# Designing a minibinder for a bacterial VOC family protein

Target, a bacterial VOC family protein: MAHGVVHFEIPATDPDKVADFYRQLFGWQIDKMSVGESEYWFVMSGPVDEQGAPKESGYINGGLYRRQMPDQTPVNYVDVESVDEYTNKARALGAKVVMEKTPVPGMGWFSLLADPDGNSFGVWQNDTAAG

Starting binder: SLSEAEKELRKLVLRRFAIALLYGAMLKGRKIDPKVVNAWRKAQKDDPEFLKEFERVYKEITQ

Predicted structure:
């Protein structure tokens, strides 16, 4: 069974500047939202539907945020049927678990991992009952 | 127990997901299930500064 990348995240020291870079280079639509001092930039790399999901194959939505730890690097999230299963499989293959399975209430579950070369990635399980 | 760095990472990642929840509600003009909102209040209990702002924005979107 194939498992696709469903989200990418880009850390940035100056997210407004990086957002402008990608808007100019690729024409990405990037919406900033703030909750108090916390910020997130929602990245649409192609056309989206009314729910904000990609309308065409080949486009993936992402996010952009202010780097808060100097070792943060870009992260891809891969859609899986079970975060438990894939965290265990990843560990058996030599991955380090950076964040254990964590509920995202109303949306799903995720783990944050590092491959054997130290590159971070995430696994995501859709589950509206999470939480 | 988690290290201070791991606790900080968890807090920051959960903040981003909470912002995503509110962003989705804002775009669609739809209410969030109260059970989901209560679950987020619990998930944010150790992050009171963010929770205060989360509540404020949630009220603005739904009112």
């Amino acid at each position: 069974m194939a498992h696709g990348v469903v989200h990418f995240e880009i850390p940035a020291t100056d997210p407004d500047k990086v957002a402008d870079f990608y808007r100019q280079l690729f024409g990405w639509q990037i919406d900033k939202m703030s909750v108090g001092e916390s910020e997130y930039w929602f990245v649409m790399s192609g056309p989206v539907d009314e729910q904000g999901a990609p309308k065409e194959s080949g486009y993936i939505n992402g996010g952009l945020y202010r780097r808060q730890m100097p070792d943060q690097t870009p992260v891809n999230y891969v859609d899986v049927e079970s975060v438990d299963e894939y965290t265990n499989k990843a560990r058996a293959l030599g991955a380090k678990v950076v964040m254990e399975k964590t509920p995202v209430p109303g949306m799903g579950w995720f783990s944050l991992l590092a491959d054997p070369d130290g590159n971070s990635f995430g696994v995501w399980q859709n589950d509206t009952a999470a939480g | 127990s988690l290290s201070e760095a791991e606790k900080e990472l968890r807090k920051l990642v959960l903040r981003r997901f909470a912002i995503a929840l509110l962003y989705g509600a804002m775009l669609k003009g739809r209410k969030i299930d109260p059970k989901v909102v209560n679950a987020w209040r619990k998930a944010q209990k150790d992050d009171p500064e963010f929770l205060k702002e989360f509540e404020r924005v949630y009220k603005e979107i739904t009112q």

All structures and binding effects described here were computed rather than measured.

## The flanks near target P105, V35 and Q51

The first mutant combined L22A, A39L and R56W. Binder L22 had grazed target M33 and V35, A39 had rested on target P105, and R56 had brushed target G36. It was expected to bind far less well than the starting design. L39 added target G131, A22 only grazed M33, and W56 found no steady partner. These modest changes did not explain so large a drop.

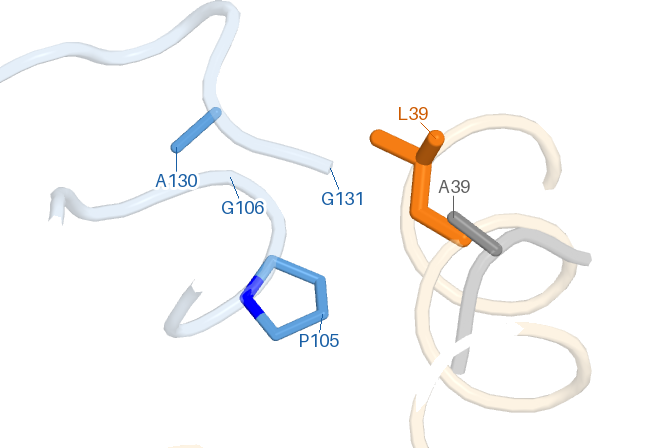
A39L near target P105 and G131, with the old side chain gray, the new one orange and target residues blue. Each close-up shows one of several predicted models, with close polar atoms joined by dashes; the text follows the consensus of the predictions, so the two can differ.

A43L replaced a helix 2 alanine that had scarcely reached target P105. Per the model, it probably boosted affinity, and this mutant became the working design. Leucine packed against the proline ring, as binder V36 now did too, suggesting that the larger nonpolar side chain closed a gap.

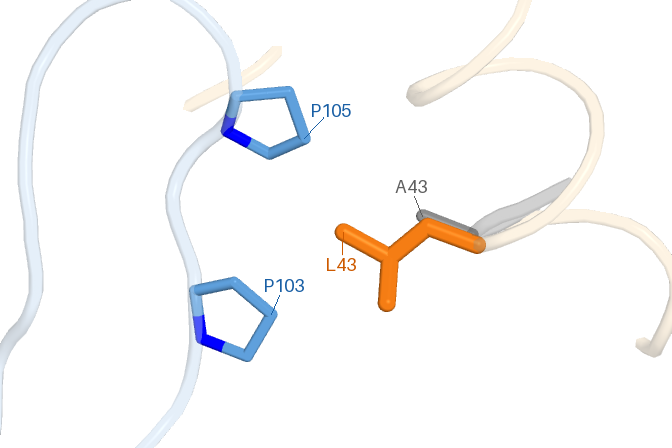
A43L beside target P103 and P105.

E53A shortened a helix 3 glutamate that lay against target V35 and G36. The replacement was predicted to leave binding intact and was not kept. Alanine still touched V35, so the charge and the G36 contact seemed dispensable.

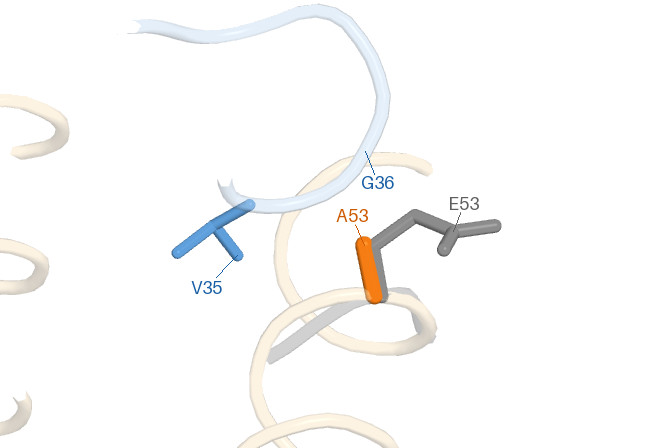
E53A beside target V35 and G36.

K28Q neutralized a lysine in passing contact with target Q51. The mutant was expected to equal the working design, which stayed unchanged. Glutamine touched Q51 just as lightly, so charge apparently mattered little here.

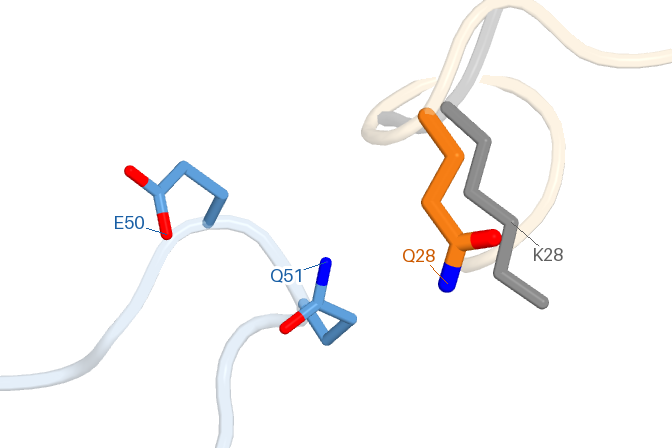
K28Q near target E50 and Q51.

## Helix 1 and the target's strands

R16H came with E53I and F54Y. Binder R16 had formed a salt bridge with target E9 and lain against target Y40 and Y65, while E53 touched target V35 and G36, and F54 grazed V35. Modelled affinity fell sharply. Histidine kept the tyrosine contacts but lost the salt bridge, a plausible cause, since it is shorter and mostly uncharged. However, helix 3 also lost contacts: I53 held only V35, while Y54 and V57 slipped off it.

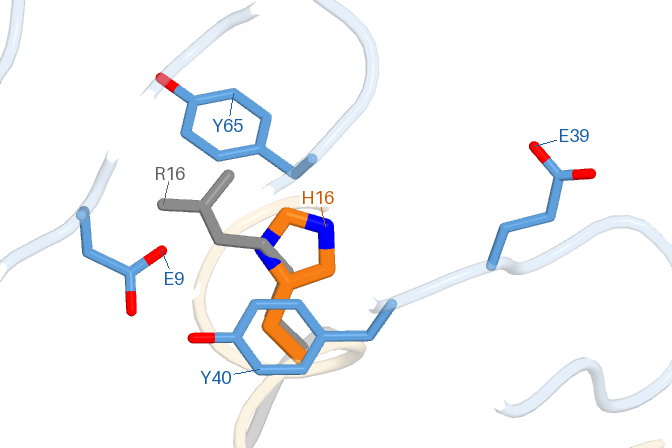
R16H among target E9, Y40 and Y65.

The next mutant carried E8Y, R10K and L43V, at residues that had respectively grazed target M69, packed on M99 and rested on P105. Together they were predicted to preserve binding, and none was retained. Y8 settled onto M69, while K10 and V43 kept the old partners. A smaller branched side chain seemed adequate at position 43.

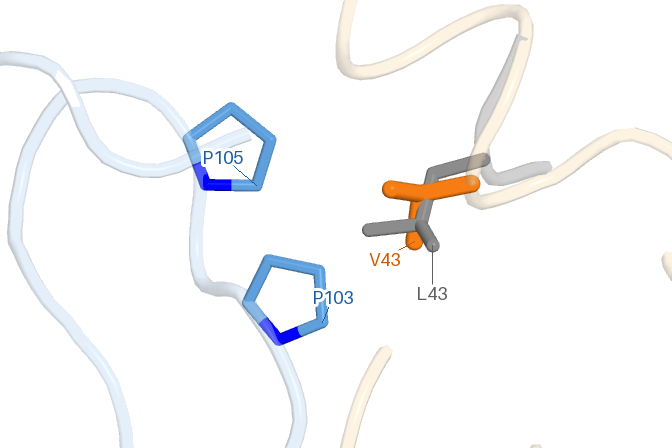
L43V beside target P103 and P105.

L22M, Y23K and A39Y were tried together. Binder L22 had touched target M33, and A39 target P105; Y23 had hydrogen-bonded to target D31 and covered M33 and F42. The mutant was expected to fall far short of the working design. Yet K23 formed a salt bridge with D31, M22 added target V35, and Y39 added target G131. The contacts gave no clear reason, although this mutant, like the first, changed position 22 and enlarged position 39.

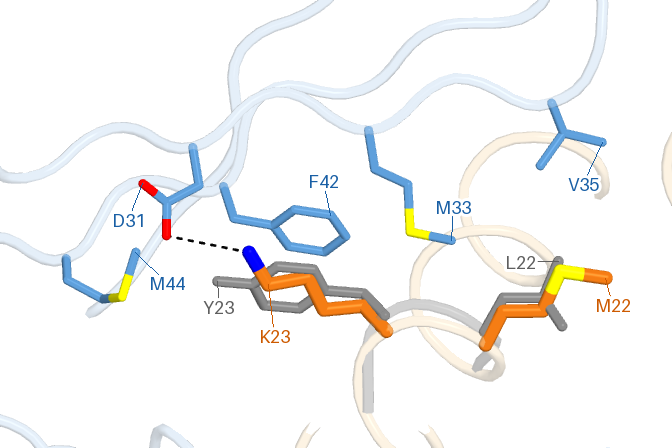
Y23K and L22M near target D31, M33, V35 and F42.

R16L, I19Y and L22I altered the middle of helix 1. R16 had paired with target E9, I19 had nestled among target M33, V35, S38, E39, Y40 and F42, and L22 had touched M33. Per the model, affinity probably dropped steeply. Y19 added hydrogen bonds to the backbone of S38 and E39, and I22 kept M33, but L16 could not pair with E9, and binder A20 left F42. The lost salt bridge was again a suspect, as was crowding by the tyrosine.

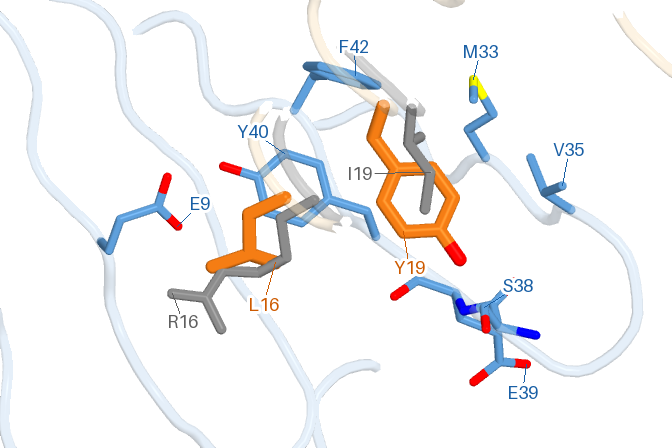
I19Y and R16L against target E9, M33, V35, S38, Y40 and F42.

R10V, F17V and L43I followed. R10 had lain on target M99, F17 on target V104, F110 and W124, and L43 on target P105. Introducing them was predicted to lower binding. V10 kept M99 and I43 added target P103, but V17 no longer reached W124. Binder W40 also lost target V104 and its hydrogen bond to the P105 backbone. Removing the phenyl ring may have underfilled a hydrophobic pocket and unsettled its neighbours.

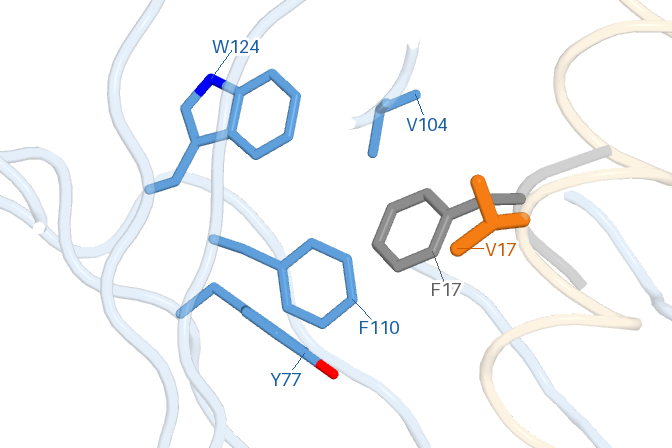
F17V among target Y77, V104, F110 and W124.

## From target M99 across to D31

Another mutant combined L9W, R15Q and I61W. Binder L9 had packed on target M69 and M99, while R15 and I61 had only skimmed target S38 and M33, respectively. It was expected to bind less well than the working design. W9 spread onto target Q68, V98 and L112, and Q15 hydrogen-bonded to S38, but W61 had no stable partner. Binder I19 lost target Y40 and V57 lost target V35, so the added bulk may have shifted the binder.

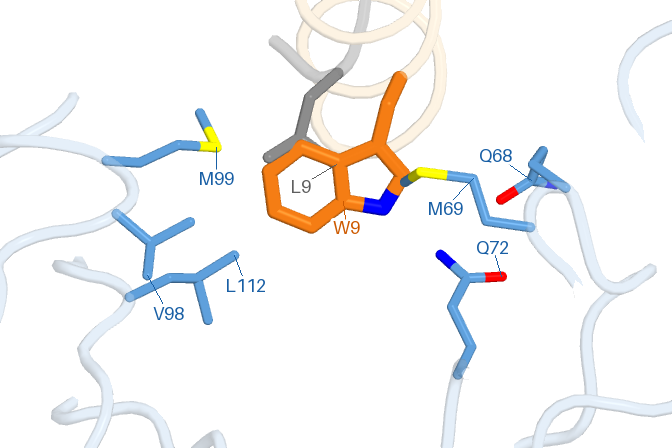
L9W among target Q68, M69, V98, M99 and L112.

V13Y, Y23H and I61M changed a valine on target M99 and F110, the tyrosine bonded to target D31, and an isoleucine grazing target M33. Modelled affinity was about the same, and the replacements were dropped. Y13 extended to target L112, M61 made no lasting contact, and H23 kept target M33 and F42 without D31. Position 13 apparently had room for a ring.

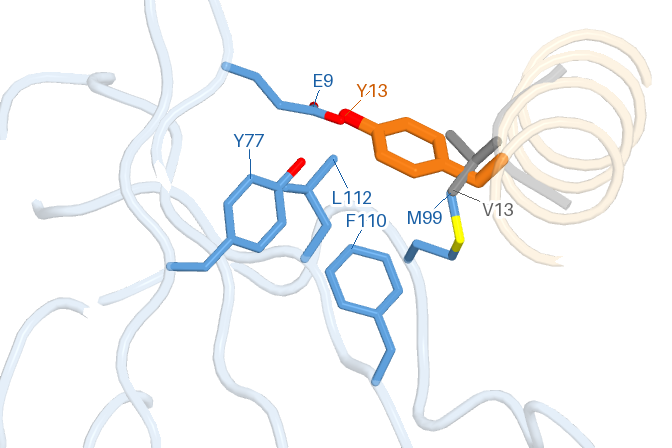
V13Y near target M99, F110 and L112.

Y23W alone replaced that tyrosine on target D31, M33 and F42. It was predicted to leave binding intact and was not carried forward. Tryptophan gave up D31 but reached target M44, so broader packing may have offset the lost hydrogen bond.

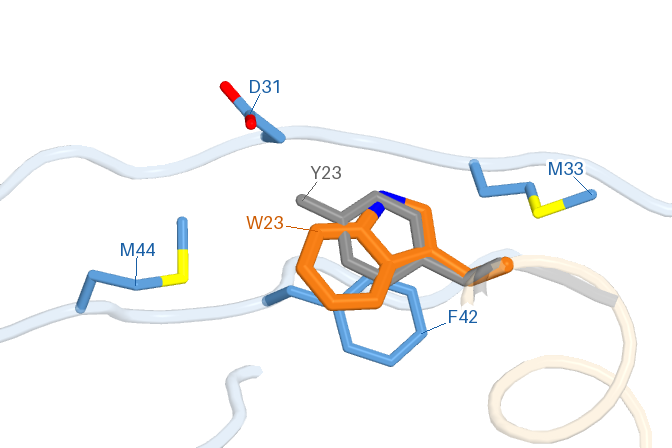
Y23W near target D31, M33, F42 and M44.

F17I came with V36E and W40Y. Binder F17 had touched target V104, F110 and W124, and V36 target P105 and G106; W40 had covered V104 and P105 and bonded to the P105 backbone. The mutant was expected to bind far more weakly than the working design. I17 lost W124, E36 brought charge to an unchanged, uncharged patch, and the binder's new Y40 barely met P105. Losing both aromatic anchors probably hurt, though their shares could not be separated.

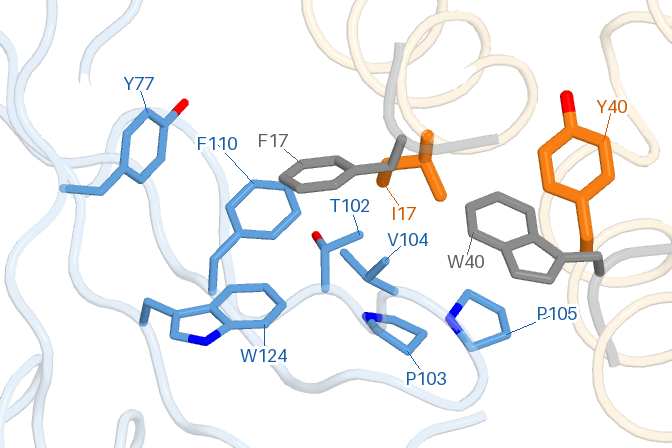
F17I and W40Y near target V104, P105, F110 and W124.

E8K, A20I and Y23R were introduced where E8 had grazed target M69, A20 had touched target F42, and Y23 had bonded to target D31. Per the model, they probably boosted affinity, and all three entered the working design. K8 packed on M69 and hydrogen-bonded to the target Q68 backbone, I20 added target Y40 and M107, and R23 formed a salt bridge with D31. Fuller nonpolar packing and charge pairing were both plausible contributors.

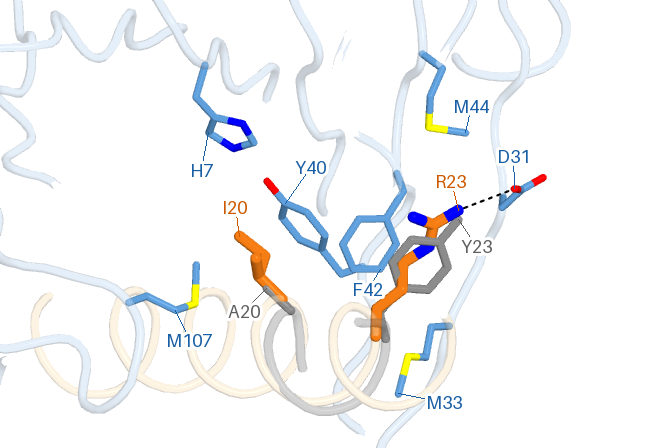
Y23R and A20I near target D31, Y40, F42 and M107.

## The two ends of helix 1

A5E replaced an alanine at the fringe of target M69. It was predicted to leave binding unchanged and was not kept. Glutamate likewise only brushed M69, suggesting a largely exposed position.

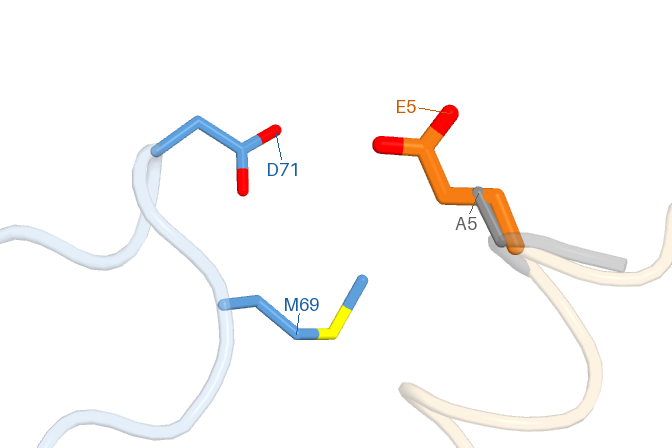
A5E near target M69 and D71.

A5E was then combined with L21F and R30K. A5 had grazed target M69, L21 had packed on target M107, and the loop residue R30 had no steady partner. The mutant was expected to match the working design, which was retained. E5 now packed on M69, F21 kept M107, and K30 stayed free. The ring at position 21 seemed merely tolerated.

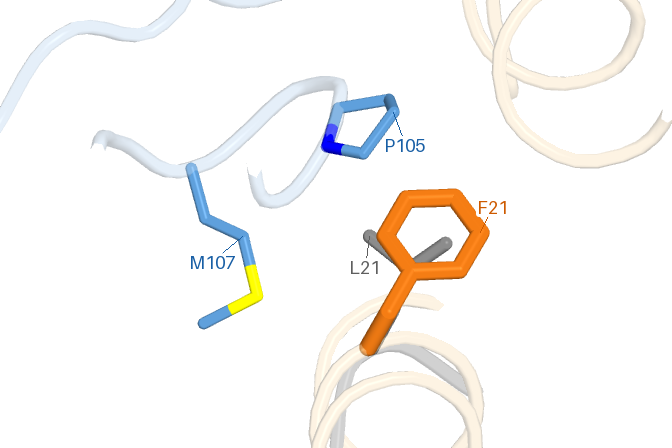
L21F near target P105 and M107.

L9F, L21F and V37A came next. Binder L9 had touched target M69 and L21 target M107, while V37 had no stable target contact. Modelled affinity rose, and all three were carried forward. F9 added target D71, Q72, V98 and L112, whereas F21 and A37 gained no partners. Binder R10 bonded to the V98 backbone, and K8 lost its hydrogen bond. F9 was the likeliest contributor, though it was never tested alone, and tryptophan there had belonged to a mutant predicted to be weaker.

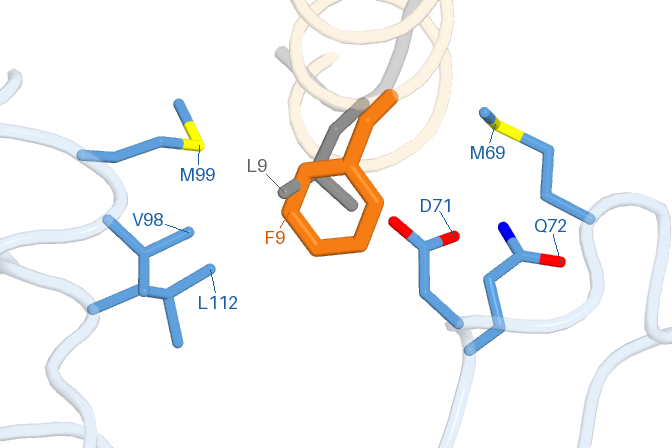
L9F among target M69, D71, Q72, V98 and L112.

R23T replaced the arginine that paired with target D31 and lay on F42. Introducing it was predicted to lower binding, so arginine stayed. Threonine touched target M33 and F42 but lost the salt bridge. Since histidine and tryptophan had been tolerated without D31, threonine probably lacked both the charge and the bulk to compensate.

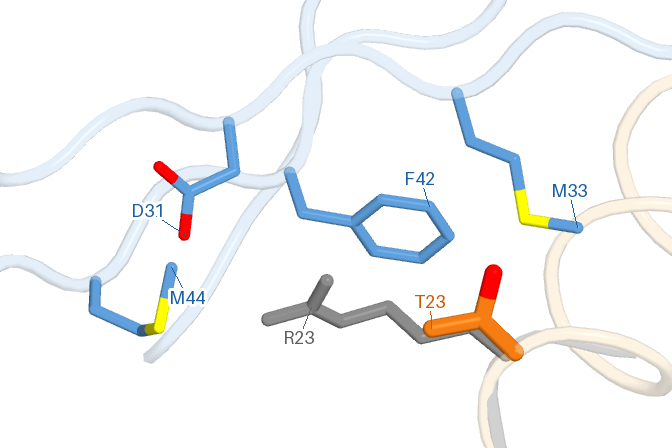
R23T near target D31, M33 and F42.

## What the target wants

The best design carried E8K, L9F, A20I, L21F, Y23R, V37A and A43L, and was predicted to bind far better than the start, with a confidently modelled interface.

Final binder: SLSEAEKKFRKLVLRRFAIIFLRGAMLKGRKIDPKVANAWRKLQKDDPEFLKEFERVYKEITQ

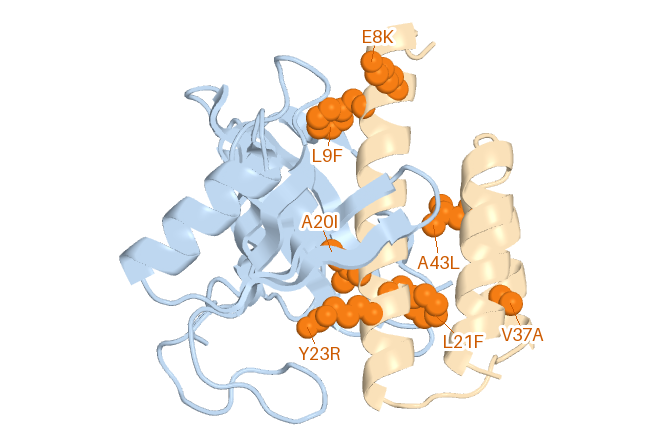
The final complex, with the target pale blue, the binder pale orange and side chains that differ from the start as orange spheres.

The predictions favored a largely nonpolar face on helix 1: binder F9 between target M69 and L112, F17 reaching target F110 and W124, and I19 and I20 over target Y40 and F42. Arginines at binder positions 16 and 23 paired with target E9 and D31. On helix 2, the models favored W40 and a medium-sized aliphatic residue at position 43 against target P105, while helix 3 rested on target V35. Binder positions 5, 28 and 53 tolerated the changes tried singly.

The predictions argued against threonine at position 23 and, on the weaker evidence of combined replacements, against removing R16, shrinking F17 or W40, or enlarging position 39. Extra contacts or a new salt bridge did not by themselves ensure better predicted binding.